# Nanobody swaps against a PepSY domain

The target was a PepSY domain-containing protein from a Nitrososphaerota archaeon.

Target sequence: MGYEHSRKEGSSHKQTPGLIDMLRARETTRKFLQQLHSTVIFKDAVLKKNVWEVTMDVGLIEEQLLHVKVDAYTGRILECA

Starting nanobody, numbered sequentially along the chain: QVQLVESGGGLVQAGGSLRLSCAASGSTISDYWMGWYRQAPGKQREVVATSVSDTITLYADSVKGRFTISRDNDKNTVDLQMNNLKPEDTADYYCRAIADTTSLPDEDYWGQGTQVTVSS

Predicted starting complex, target first:
């Protein structure tokens, strides 16, 4: 028994074991964008082949959409454009 | 629990360069987003740069092209190379470790800071 086993098995299973759900992908994306943006508004999230594609609006006056790819297994940020 | 110790601050003339270093202990930095922040007197602390992974890095607009953040997972360090320094870069600089996944506690760790003064 090691801490890596506890983390792996201690996660809340949401009916899709091994993949993070949309709320986790959205939360990770918000945390990432909040490093540089004071306003982060969720617009959309789509799961494509084990990658969450999350769209956020970071604009203050004019809409400014950023698209972030999040690995659905690890939760790591893969790309931002 | 992560301990962060910054070094490399000092007095430098405008146009000069400094390299800040952050040594981490207590955990590997590979599990964290590692960042440099700064706070000038009378101002709020602001992000300077964040190393999200080996391939994804964020920079504040005010430092792009002049500052470079780098991490060394083997040495467990995060450095900030600061080139073409300006008086407005004068601040206390802080290292921060941010938990990056749901598999770690949502905890932030801060160093004690290192002072950078850029004179005209």
């Amino acid at each position: 028994m090691g801490y890596e086993h506890s983390r792996k098995e201690g996660s809340s299973h949401k009916q899709t074991p091994g993949l993070i759900d949309m709320l986790r992908a959205r939360e990770t994306t918000r945390k990432f964008l909040q490093q540089l943006h004071s306003t982060v508004i969720f617009k959309d999230a789509v799961l494509k082949k084990n990658v969450w594609e999350v769209t956020m609006d970071v604009g203050l006056i004019e809409e400014q959409l950023l698209h972030v790819k999040v690995d659905a297994y690890t939760g790591r940020i893969l790309e931002c454009a | 629990q992560v301990q962060l110790v910054e070094s490399g601050g000092g007095l430098v003339q405008a146009g000069g360069s400094l390299r800040l270093s952050c040594a981490a202990s207590g955990s590997t930095i590979s599990d964290y987003w590692m960042g440099w922040y700064r706070q000038a007197p009378g101002k709020q602390r602001e992000v300077v740069a964040t190393s999200v992974s080996d391939t994804i890095t964020l920079y504040a607009d005010s430092v792009k092209g002049r500052f470079t953040i780098s991490r060394d997972n083997d040495k467990n360090t995060v450095d900030l190379q600061m080139n073409n320094l300006k008086p407005e870069d004068t601040a206390d600089y802080y290292c921060r470790a941010i938990a990056d996944t749901t598999s770690l506690p949502d905890e932030d760790y801060w160093g004690q800071g290192t002072q950078v003064t850029v004179s005209s």

All structures and binding effects described here were computed, and none was measured.

## CDR3 and CDR2 side chains

The first round tried I98V/T101I in the binder's CDR3, and the variant was predicted to bind worse than the starting design, which stayed as the parent sequence. I98 had grazed target K31 and Q35, while T101 had no stable contact. The variant could not be placed reliably on the target, so neither the shorter side chain at 98 nor the lost hydroxyl at 101 could be blamed.

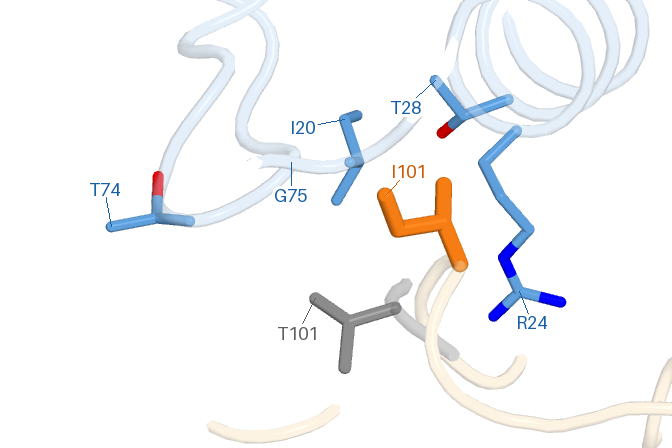
T101I near target R24, T28, T74 and G75, with the old side chain gray, the new one orange and target residues blue. These views use one predicted model apiece and draw its polar contacts as dashes; the discussion ignores those that don't recur across predictions.

Predicted binding under Y59G/D100E was impaired. Y59 in CDR2 had only brushed target L36, and D100 in CDR3 had only brushed target R76. Glycine can loosen a strand, and glutamate moves the charge farther out, but with no trustworthy model of the complex the cause remained open.

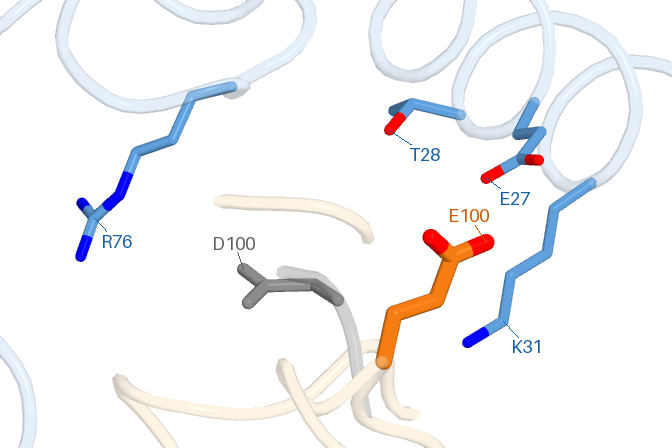
D100E laid onto the parent's pose, near target E27, T28, K31 and R76.

The swap L58F was predicted to underperform the parent sequence. This CDR2 leucine had nestled against F32, Q35 and L36 on the target's helix, and the variant found no convincing pose. Phenylalanine is also hydrophobic, but its rigid ring may have fitted poorly in a space that suited leucine.

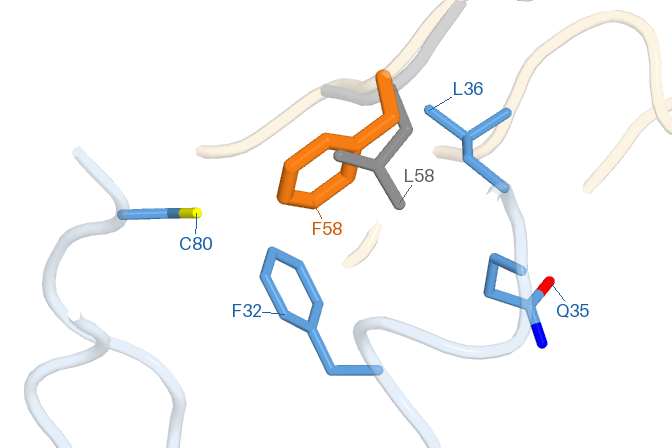
L58F laid onto the parent's pose, among target F32, Q35, L36 and C80.

The T50R variant was predicted to bind worse. T50 in CDR2 had formed a hydrogen bond with target Q35, and with arginine the binder's placement became uncertain. A long, charged side chain was probably hard to accommodate so near the hydrophobic contacts around target F32.

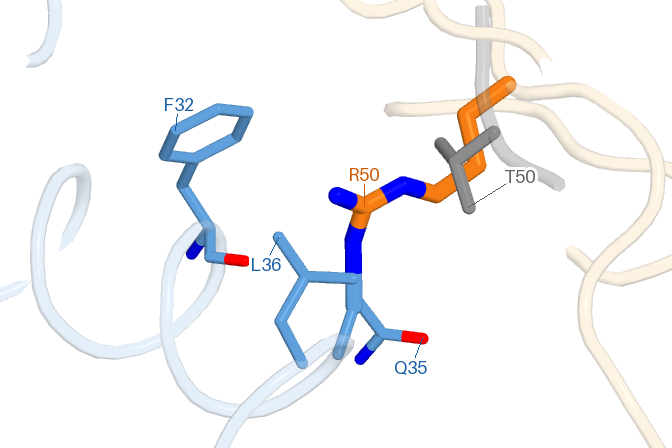
T50R beside target F32, Q35 and L36.

Modelled binding under D100P/P105Q, both in CDR3, was improved, and this variant became the parent sequence. The pose shifted, and position 100 traded its faint contact with target R76 for a backbone hydrogen bond to target T28. Position 105 had no lasting contact before or after. Proline restricts the backbone, so adding one and removing another may have reshaped the loop to suit the helix, though the two effects were not separated.

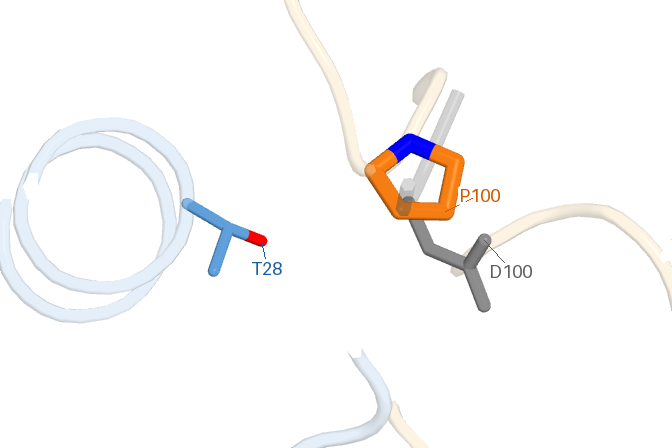
D100P beside target T28, with the old binder laid onto the new pose.

## Around target F32 and I77

The swap set T28A/W33Q/I56V fell below the parent sequence in predicted binding. The binder's own T28, in CDR1, had no regular contact. However, W33 in CDR1 had covered target K31, F32 and I77, and I56 in CDR2 had rested on target F32, I77 and L78. No dependable pose emerged. Stripping hydrophobic surface from two residues on the same patch was a plausible cause.

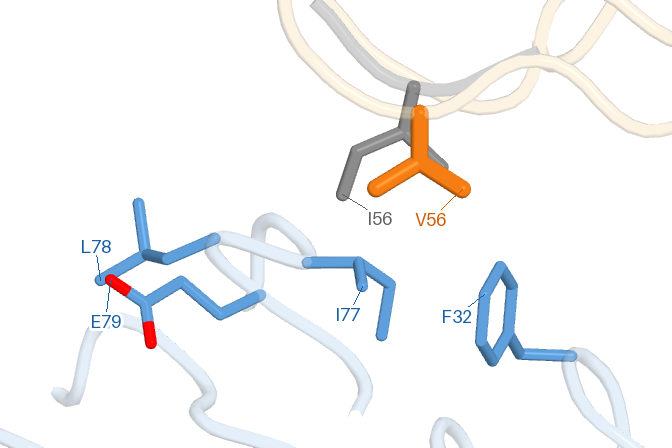
I56V laid onto the parent's pose, near target F32, I77, L78 and E79.

The W33F variant was predicted to bind far worse. Phenylalanine kept an aromatic ring where tryptophan had met target K31, F32 and I77, yet the complex could no longer be modelled with confidence. The smaller ring may have left the patch poorly filled, at least with the neighbouring binder residues as they stood.

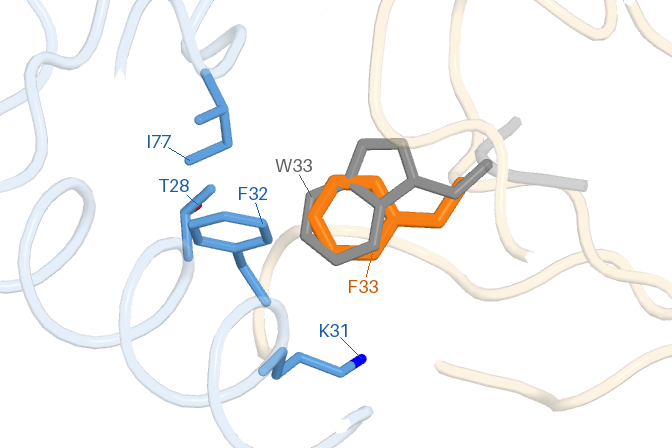
W33F near target T28, K31, F32 and I77.

Computed binding under W33F/V52A/T101F was improved, and all three swaps entered the parent sequence. F33 kept the tryptophan's partners, and A52 in CDR2 still touched target F32 and I77. F101 lay against target R24 and T28, where threonine had only skimmed R24 and K31. Binder S30 gained a backbone hydrogen bond to target R76, and framework V47 reached target Q35 and L36, while binder L58 left Q35.

Since W33F alone had been unfavourable, its effect evidently depended on one or both companions. Alanine may have let the patch settle closer, or the ring at 101 may have supplied compensating surface.

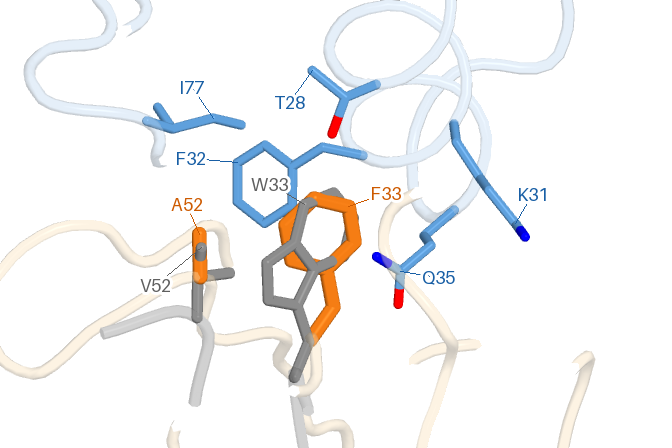
W33F and V52A near target T28, K31, F32, Q35 and I77.

The swap set S30Y/F33L/T102H was predicted to underperform the parent sequence by a wide margin. It altered S30 in CDR1, whose backbone bonded to target R76, the F33 ring over target K31, F32 and I77, and T102 in CDR3, then hydrogen-bonded to target E27. No reliable pose remained. Losing the flat ring or crowding either small polar site could have been responsible.

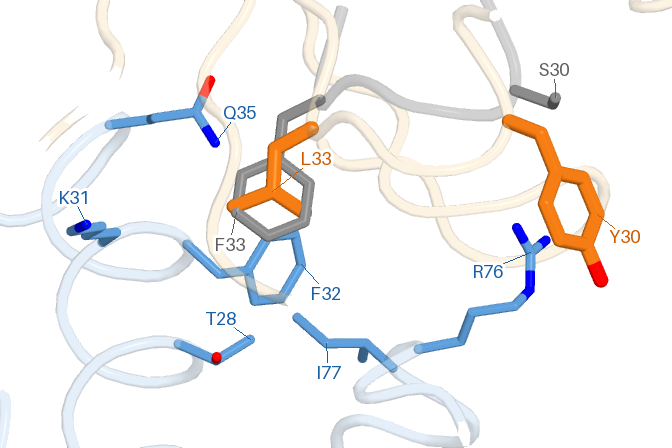
F33L and S30Y near target K31, F32, R76 and I77.

## The CDR3 loop and its surroundings

The S103T variant was predicted to bind far better and became the parent sequence. Serine had no persistent contact, and threonine only grazed target K14, so direct contact explained little. The pose shifted, however: binder F101 gained packing against target E27, and binder T102 settled on target T28 and hydrogen-bonded to the backbone of target G75. Binder T50 gave up its contact with target F32 and its hydrogen bond to Q35. Threonine's branched side chain may have biased CDR3 toward a shape that fitted between the target's helix and the loop bearing G75.

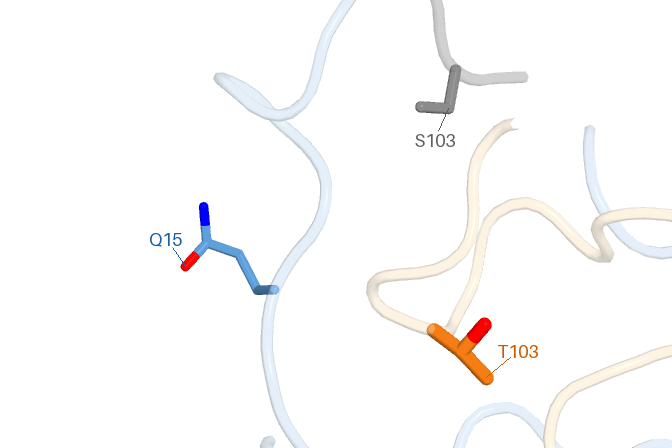
S103T near target Q15, with the old binder laid onto the new pose.

Predicted binding under F101Y was impaired. Phenylalanine had lain against target E27 and K31, whereas tyrosine met E27 and R24 and hydrogen-bonded to R24. Binder D31 gained a salt bridge with target R76, but binder I98 left target K31, and T102 lost its T28 packing and G75 hydrogen bond. The added hydroxyl seemed to draw the loop out of position, at a cost the new polar contacts did not repay.

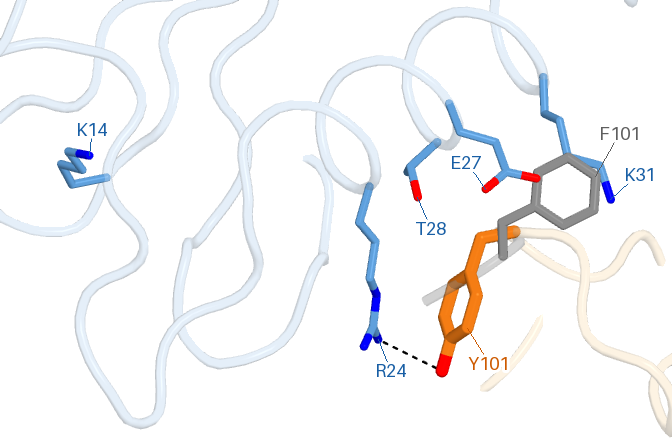
F101Y among target R24, E27, T28 and K31.

The CDR3 swap set D106N/D108G stood below the parent sequence in predicted binding. D106 had leaned on target K14, and D108 had formed a salt bridge with target K31. Neither replacement held a contact, which suggested that negative charge suited these lysines, although glycine could also have loosened the loop. In the shifted pose, binder D31 paired with target R76 and T50 regained its old contacts, but F101 left target E27 and T102 lost the G75 bond.

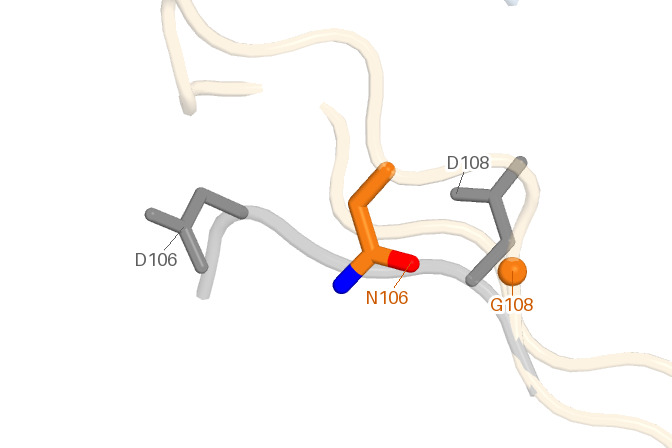
D106N and D108G, with the old binder laid onto the new pose and no target residue close enough to draw.

The F101L/T103H variant was predicted to bind worse. Leucine touched target T28 instead of E27 and K31, and histidine lost threonine's light contact with target K14. Binder T102 came away from target T28 and G75, while D31 and T50 made the same gains as in the previous round. Either the missing ring or the bulkier residue at 103 could have unsettled the loop.

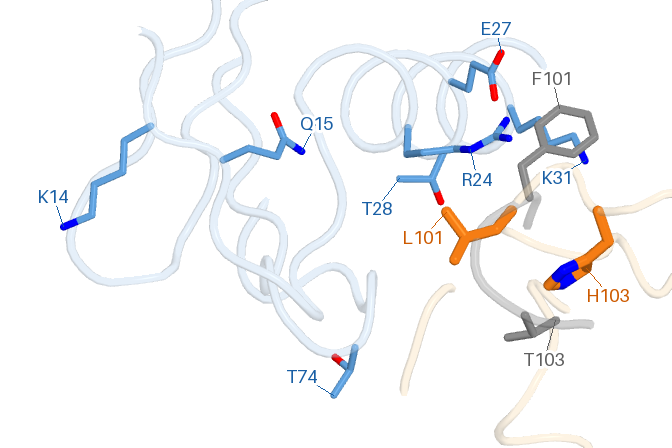
F101L and T103H near target K14, R24, E27, T28 and K31.

Modelled binding under S30F/E107P was roughly preserved, and the parent sequence was retained. Serine had only brushed target R76 in the parent's pose, but F30 lay against it and made a backbone hydrogen bond to it. Aromatic rings often pair well with arginine. Position 107 in CDR3 had no stable contact in either form. As the pose moved, binder T50 recovered its old contacts, while I98 left target K31 and T102 lost its T28 packing and G75 bond, so gains and losses apparently balanced.

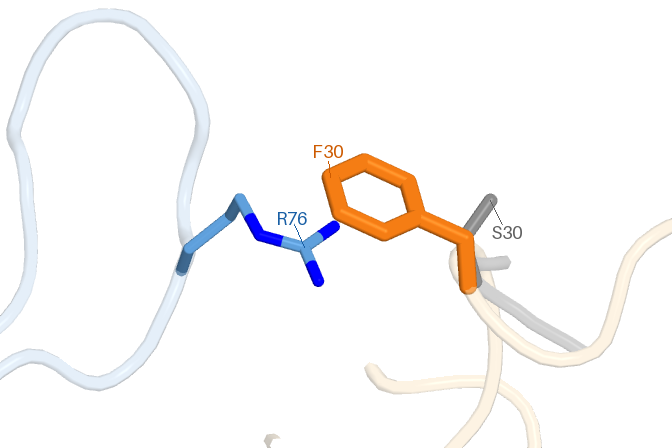
S30F beside target R76.

The swap set T50Y/T102H/D106Q was predicted to fall far short of the parent sequence. Binder T50 had touched target Q35, T102 had fitted against target T28 and G75, and D106 had met target K14. The variant had no credible pose. Rings in place of two compact threonines may have crowded the interface, but T102H, here as earlier, came with other swaps and could not be judged alone.

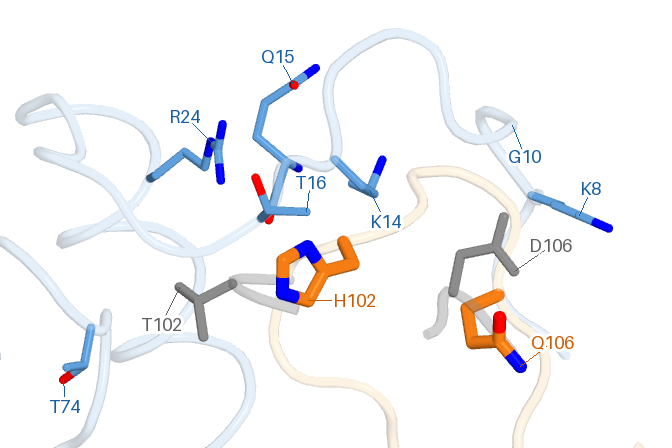
T102H and D106Q laid onto the parent's pose, near target K14, Q15, R24 and T74.

The E107P variant was predicted to bind far worse. Neither residue held a target contact, yet the pose moved and binder T102 lost its hold on target T28 and G75. Proline probably distorted CDR3 from a distance. The same swap had been about neutral alongside S30F, which implied that F30 had compensated, perhaps through target R76.

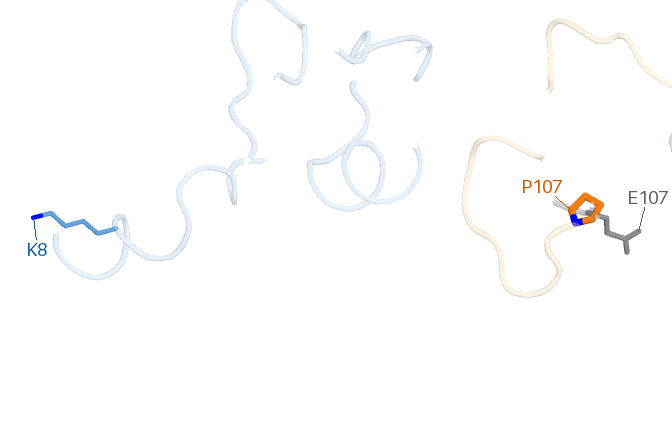
E107P near target K8.

Computed binding under L104T was impaired. This CDR3 leucine had rested on target Q15, and the shorter, more polar threonine made no lasting contact. The pose shifted, restoring binder T50's old contacts but taking F101 off target E27 and breaking the bond from T102 to target G75. Leucine's reach may have helped brace the loop.

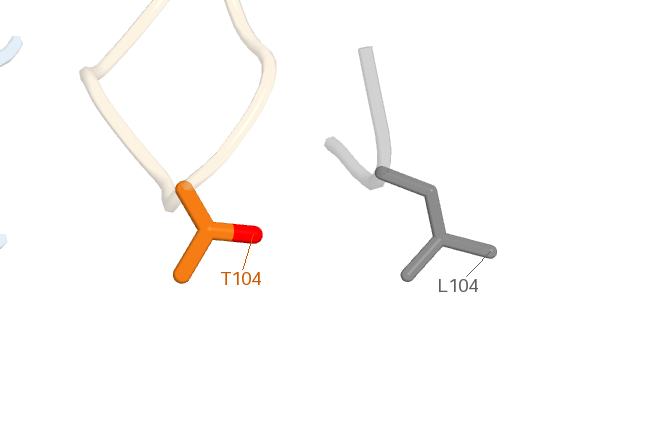
L104T, with the old binder laid onto the new pose and no target residue close enough to draw.

The swap T103D was predicted to underperform the parent sequence. Aspartate lost the faint contact with target K14 and formed no salt bridge there. Binder D106 paired with target K31, and F101 and T50 picked up packing, but T102 again left target T28 and G75. Together with the serine and histidine variants, this suggested that threonine mattered at 103 mainly for loop shape.

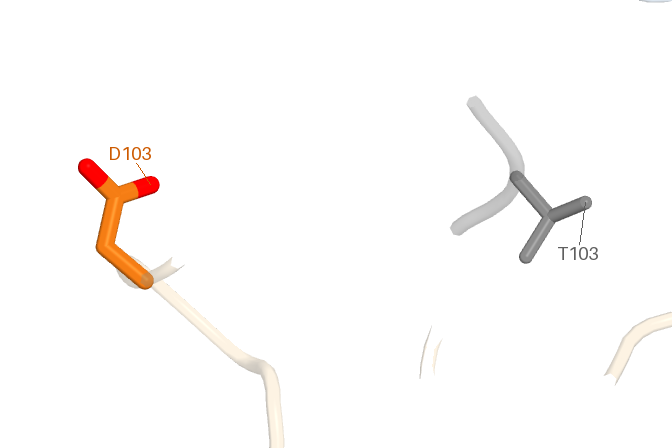
T103D, with the old binder laid onto the new pose and no target residue close enough to draw.

## CDR2 against the target helix

The T50N/S51Y/L58I variant was predicted to bind far worse. In CDR2, T50 had touched target Q35, S51 had skimmed target F32, and L58 had fitted against target F32, L33 and L36. The variant's position on the target was unresolved. Tyrosine added considerable bulk and isoleucine moved the branch point at a close-fitting site, but no single swap could be held responsible.

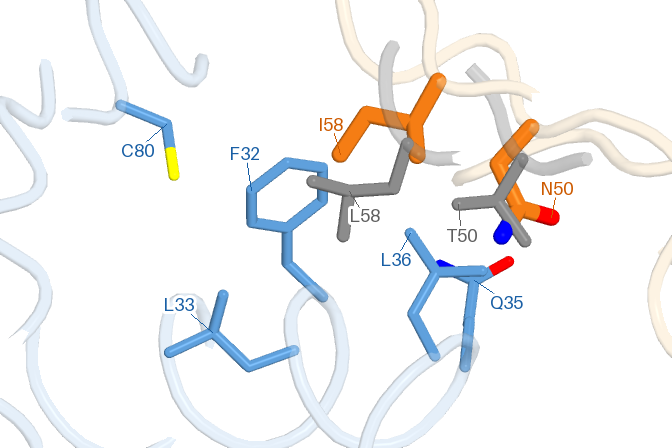
L58I and T50N near target F32, L33, Q35 and L36.

## What the target wants from a binder

The best design carried W33F/V52A/D100P/T101F/S103T/P105Q. It was predicted to bind far better than the starting nanobody, with a confidently modelled interface.

Final sequence: QVQLVESGGGLVQAGGSLRLSCAASGSTISDYFMGWYRQAPGKQREVVATSASDTITLYADSVKGRFTISRDNDKNTVDLQMNNLKPEDTADYYCRAIAPFTTLQDEDYWGQGTQVTVSS

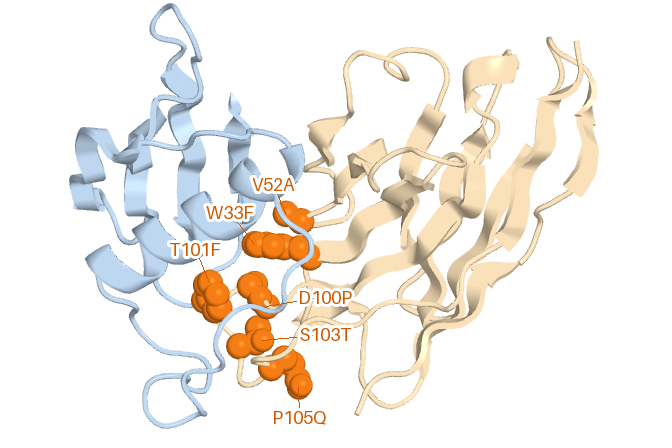
The whole final complex, with the target pale blue, the binder pale orange and side chains that differ from the start as orange spheres.

The predictions favoured close hydrophobic cover of target F32, L36 and I77, supplied by binder F33, V47, A52, I56 and L58. Phenylalanine at 33 was favoured only in the company of A52 and F101. Beside target Q35, the preferred design kept a compact T50 and a hydrogen bond from framework Y37.

In CDR3, the predictions favoured backbone hydrogen bonds from A99 and P100 to target K31 and T28, a plain aromatic ring at 101 against target E27 and K31, and T102 bonded to the backbone of target G75, apparently positioned by T103. L104 on target Q15 and the acidic D106 and D108 at target K14 and K31 completed the interface.

They disfavoured arginine at binder position 50, phenylalanine at 58, tyrosine at 101, aspartate at 103, threonine at 104 and proline at 107 on its own. New hydrogen bonds or salt bridges generally did not make up for dislodging T102 from the target.